The target is the antitoxin component domain protein of a Bacteroidales toxin-antitoxin system.

Target sequence: MLTSEERKALVAYRIEKAKAVLVEARDNARLGHWSLVGNRLYYAVYHMAQALLLDKGLSAKTHAGLFIL

Starting binder: MEELEGEDEEDEEELKILLKALKSMREFYEDAKEIFSEMNKDPTASDAERKLVGEAEKTIERFFVAVVKKVKRLGLEEEEEEEEEEEEEEEE

Every structure here is a computed model of target and binder, and every binding outcome is a prediction rather than a measurement.

The binder's E14 lies near a like charge, target D55. Would skipping E14N mean missing a better binder? No, predicted binding is about the same. N14 only grazes D55, so any repulsion it relieves was probably minor. The starting design remains the incumbent.

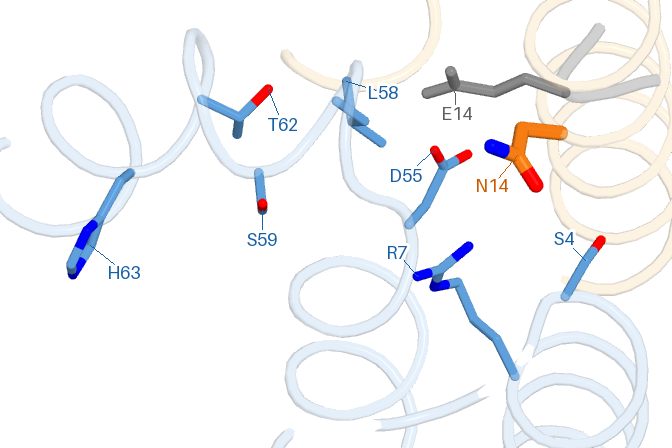
E14N near target R7, D55 and L58, with the old side chain gray, the new one orange and target residues blue. Here and below, any dashes link polar atoms that lie close in one sampled model; the text counts only contacts that most of the models share.

F63 rests on target V45, M48, A49 and L52. What is the likely effect of F63V? Likely no real change, and the incumbent stays. Valine keeps V45 and meets target F67, while binder I17 picks up target V11. A smaller hydrophobic group apparently suffices.

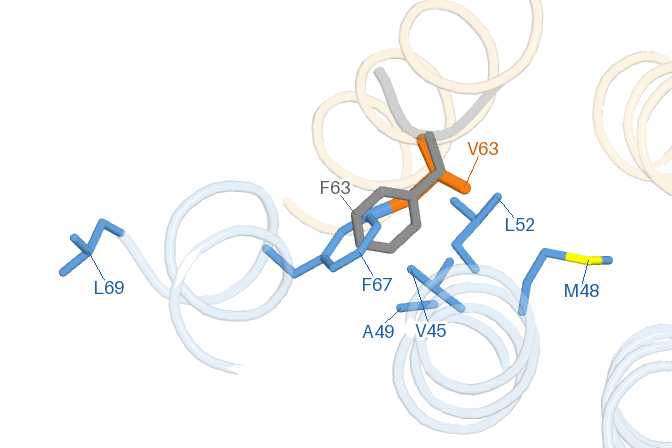
F63V among target V45, M48, A49, L52 and F67.

D11 just brushes target H63. Is D11E expected to bind more strongly, more weakly or the same? The same, so it is set aside. E11 makes no lasting contact, and there was little to lose.

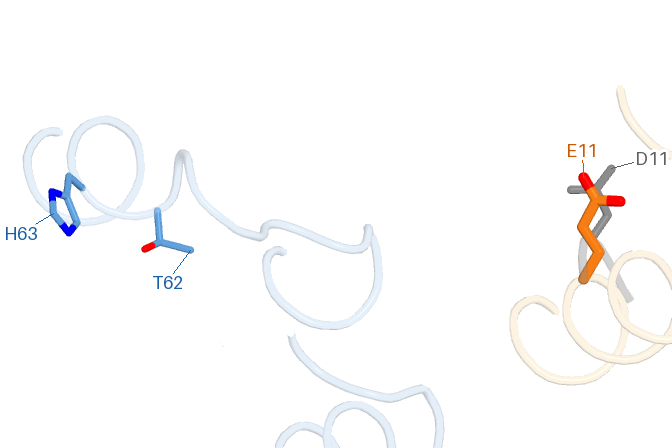
D11E beside target T62 and H63.

D31 touches target L22 and forms a salt bridge with target R26, while binder E85 has no stable partner. Does D31E/E85A compromise binding? No, predicted binding is intact, and the incumbent stays. E31 retains both partners and also lies against R26, much as one acid replacing another might. A85 remains out of contact.

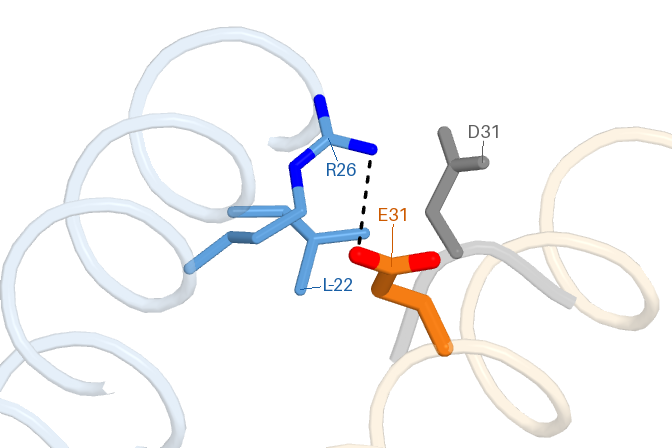
D31E with target L22 and R26.

A21 skims target I15, and F28 sits against target L22, A44 and M48. Does A21I/F28L raise, lower or preserve binding? It raises predicted binding greatly, and this variant becomes the incumbent. The binder shifts: I21 reaches target V11, A51, L52 and D55, and L28 trades M48 for V45. Binder S24 now meets target M48, and I17 meets V11. Adding bulk at one position and trimming it at another may seat the first helix better, though neither mutation can be credited alone.

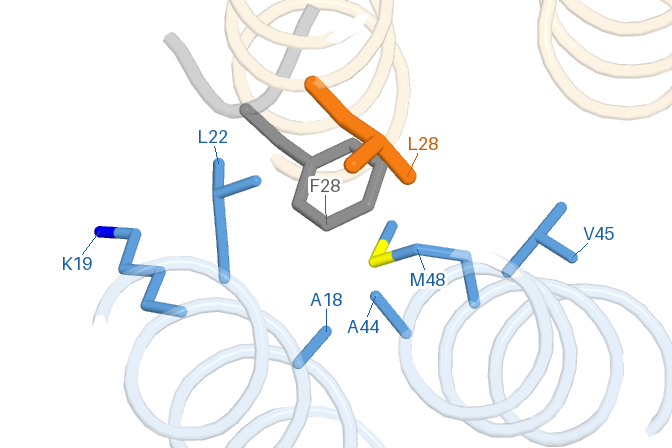
F28L among target L22, A44, V45 and M48.

K20 lightly touches target I15, and F63 now contacts target V45, A49 and L52. Would passing over K20E/F63W cost us a better binder? No, predicted binding falls steeply, so we leave it. E20 grazes target I15 and K19, and W63 loses L52. Tryptophan may be too bulky for a site that accepts valine, but the charge reversal at 20 could also be responsible.

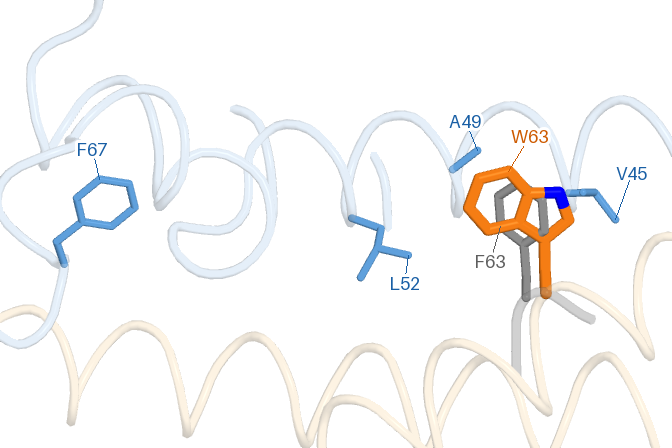
F63W beside target V45, A49, L52 and F67.

T59 leans on target Y42. What should we expect from T59Y? A likely loss in binding, so threonine stays. Y59 still contacts Y42 without finding another partner, and binder I17 loses target K8 as other contacts rearrange. The ring may be hard to accommodate, although the contacts do not settle the cause.

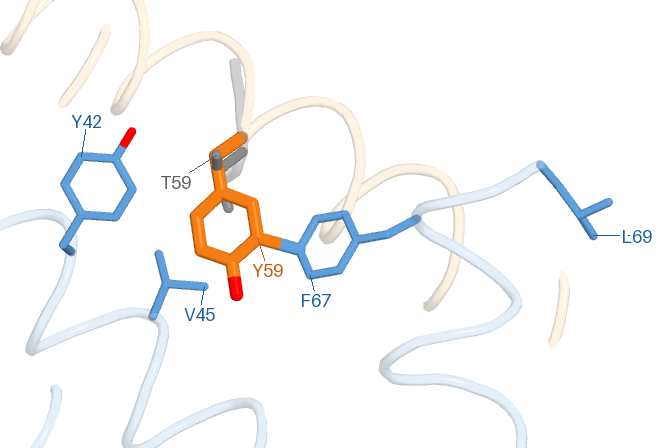
T59Y with target Y42, V45 and F67.

I35 lies against target R26. Where does I35Q belong: stronger, weaker or unchanged? Weaker, by prediction, and it is not kept. Glutamine actually touches more of the target, namely A25, R26, A29 and V37. That patch is mostly nonpolar, so covering an amide there may cost more than the added contact returns.

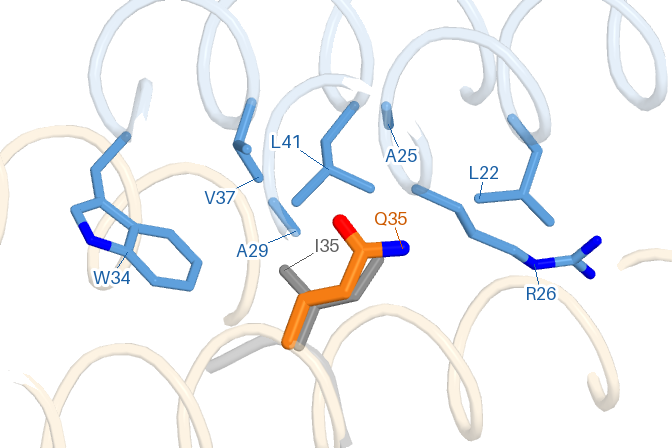
I35Q among target A25, R26, A29 and V37.

D31 still has its contact with target L22 and its salt bridge to R26. Does D31G compromise binding? It doesn't; it strengthens predicted binding and joins the incumbent. Glycine scarcely reaches either residue, and it usually destabilizes helices, so the contacts do not explain the gain. Perhaps an acid beside L22 costs more than an exposed salt bridge repays.

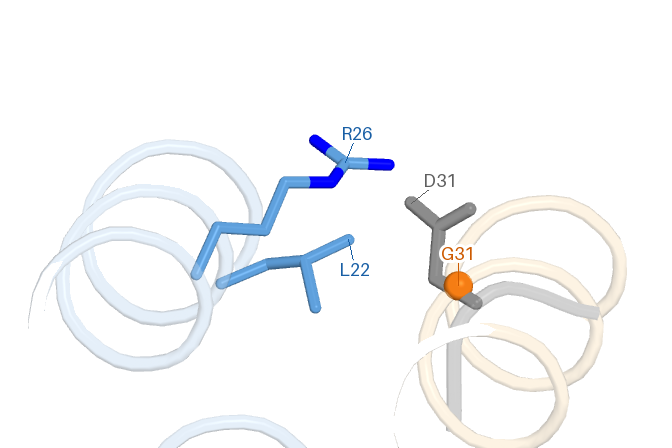
D31G next to target L22 and R26.

E38 makes only glancing contact with target W34. Does E38W raise, lower or preserve binding? It preserves it in the model, and the incumbent stands. The indole spreads over target R26, A29 and R30, while binder E49 loses target S35. Extra coverage at this edge seems to bring no net benefit.

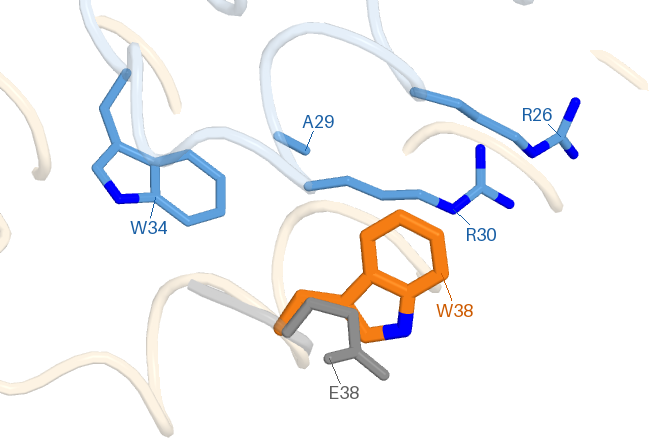
E38W near target R26, A29, R30 and W34.

In the binder's loop, D42 and A45 both rest against target W34, and D42 also hydrogen-bonds to it. Would dropping D42S/A45D mean missing a better binder? No, drop it; predicted binding declines sharply. Neither new residue holds on to the target. The loop probably needs its grip on W34, but we cannot apportion the loss between the two mutations.

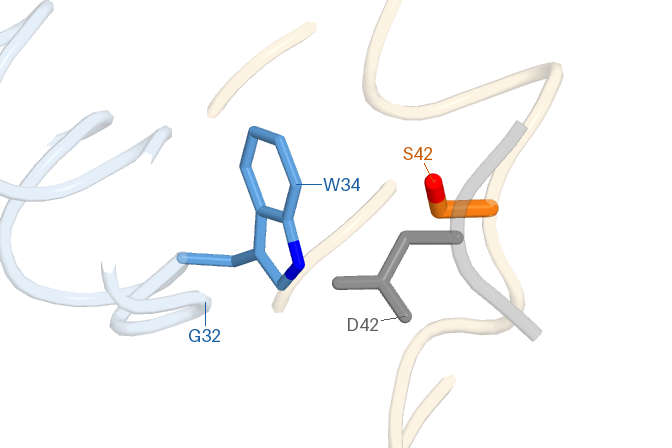
D42S beside target G32 and W34.

S24 sits against target I15 and M48. What is the likely effect of S24L? Likely a large loss, so the incumbent stays. Leucine adds target K19, but binder I21 loses target V11 and E14 loses a salt bridge to target R7. The space may be too tight for leucine, even with hydrophobic neighbors.

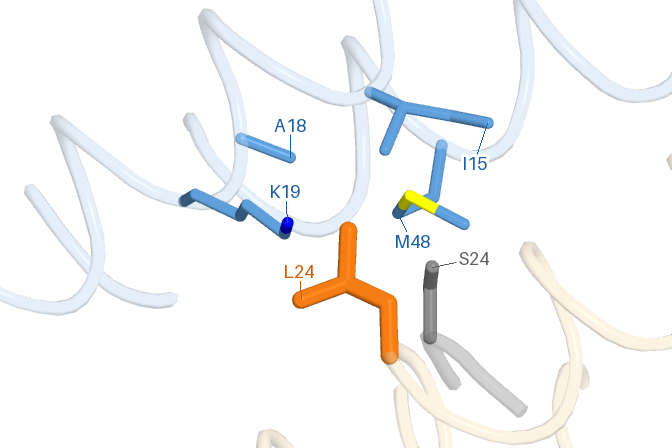
S24L among target I15, A18, K19 and M48.

K20 brushes target I15, S24 contacts I15 and M48, and I35 lies on target A25 and R26. Is K20V/S24T/I35S stronger, weaker or unchanged? Predicted binding is unchanged, and the variant is set aside. V20 settles on I15, T24 adds target K19, and S35 only skims target A29, W34 and V37. Gains and losses may cancel. The V11 and R7 contacts vanish here too, so their loss alone is unlikely to explain S24L.

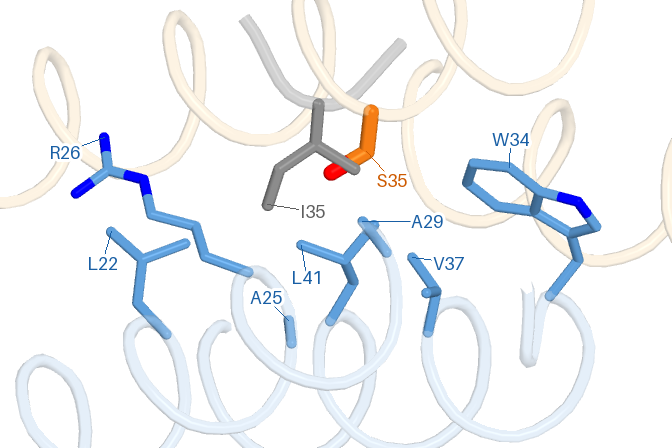
I35S near target A25, R26, A29, W34 and V37.

I21 contacts target V11, A51, L52 and D55. Does I21R compromise binding? Yes, predicted binding suffers, and isoleucine stays. Arginine forms a salt bridge with D55 and touches target I15 and L52, but gives up V11 and A51. Nearby, binder E14 swaps its R7 salt bridge for hydrogen bonds to target T62 and the S59 backbone. These polar gains apparently cannot replace a compact hydrophobic fit.

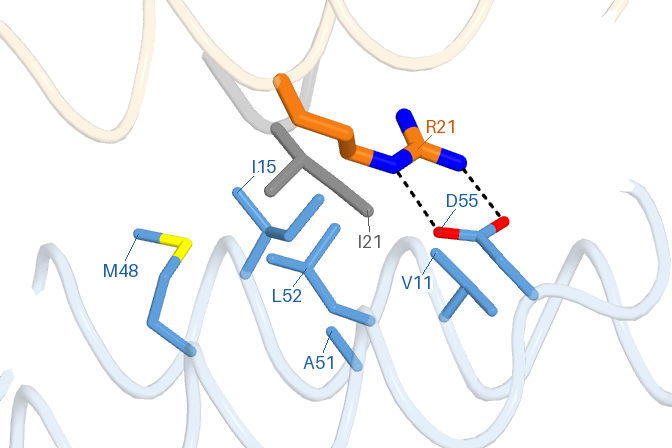
I21R among target V11, I15, A51, L52 and D55.

E14 pairs with target R7 while lying near D55, and K70 rests on target L52 and L58. Does E14Y/K70A raise, lower or preserve binding? The prediction is that it preserves it, so the incumbent holds. Y14 lies on D55 and L58, A70 falls out of contact, and binder S24 loses target I15. Together with E14N, this suggests that position 14 is permissive.

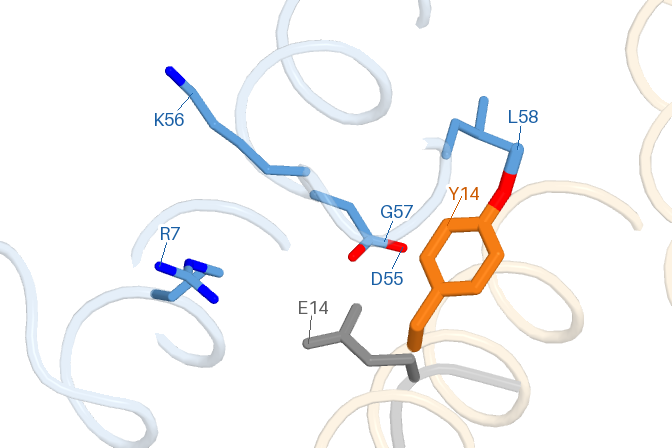
E14Y with target R7, D55 and L58.

L28 contacts target L22, A44 and V45, while E34 just reaches target R26. Would leaving out L28F/E34Y forfeit a better binder? No, predicted binding is far weaker, and we leave it out. F28 trades V45 for target A18 and M48, and Y34 finds no partner. Binder I21 loses target L52, and S24 loses I15. The restored ring may unseat the helix, though E34Y could share the blame.

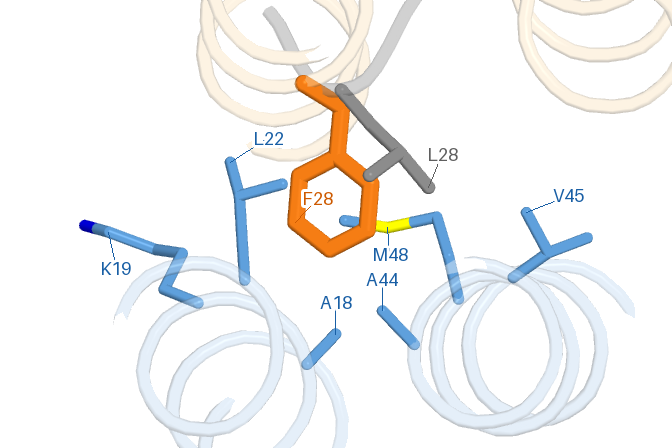
L28F among target A18, L22, A44, V45 and M48.

S24 contacts target I15 and M48, E27 grazes target K19 and L22, and I35 lies on target A25 and R26. What is the likely effect of S24T/E27L/I35L? Likely a gain, and this variant becomes the incumbent. T24 adds K19, L35 adds target V37, and L27 remains at the margin. Several other contacts lapse, including binder L28's with target V45. Modest additions of nonpolar surface may suit this face, but no single mutation can claim the improvement.

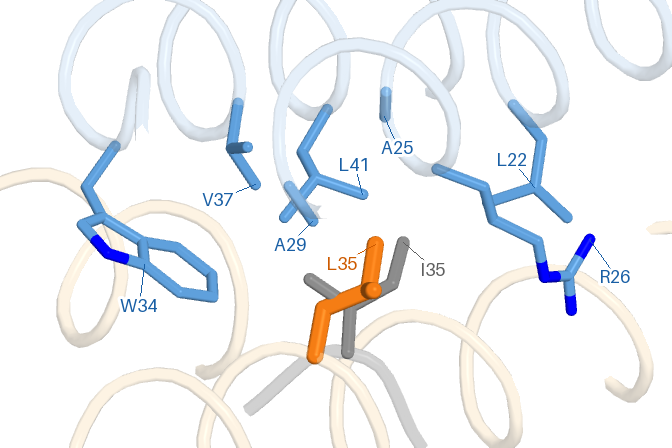
I35L beside target A25, R26 and V37.

L35 now covers target A25, R26 and V37. Does L35Y sort as stronger, weaker or unchanged? Unchanged in the prediction, so leucine stays. Tyrosine adds target A29, while binder E34 loses its salt bridge to R26. The site seems open enough to accept a ring without rewarding it.

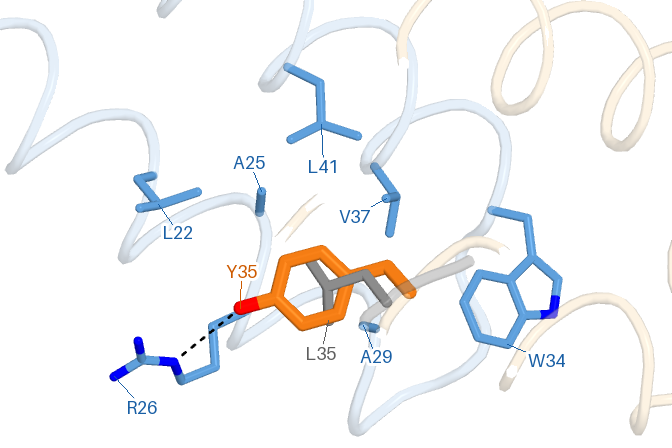
L35Y among target A25, R26, A29 and V37.

The best design overall is the starting binder with A21I/S24T/E27L/F28L/D31G/I35L, and it is predicted to bind far better than the start.

Final binder: MEELEGEDEEDEEELKILLKILKTMRLLYEGAKELFSEMNKDPTASDAERKLVGEAEKTIERFFVAVVKKVKRLGLEEEEEEEEEEEEEEEE

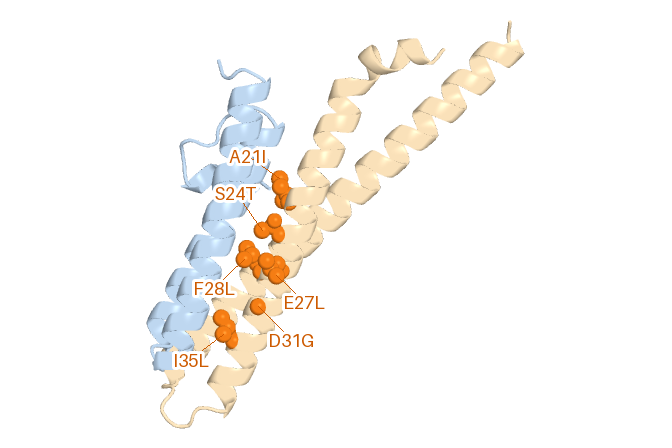
The final complex, with the target pale blue, the binder pale orange and side chains that differ from the start as orange spheres.

So what does this target want? The predictions favor well-sized nonpolar side chains along the binder's first helix: isoleucine at 21 against target M48 and A51, a small residue such as threonine at 24 against I15, K19 and M48, leucine at 28 against L22 and A44, and leucine or tyrosine at 35 over A25, R26 and V37. At 31, glycine is preferred to an acid. The loop is best left with D42 and A45 holding target W34. On the second helix, the models retain T59 against target Y42, the untested I60 against L41 and V45, and phenylalanine at 63, where valine also serves. Binder positions 11, 14 and 38 appear tolerant.

The predictions disfavor arginine at 21, leucine at 24, glutamine at 35 and tyrosine at 59. They also caution against large rings at 28 and 63, although those losses came alongside other mutations. Throughout, they favor a close fit over extra bulk or an extra salt bridge.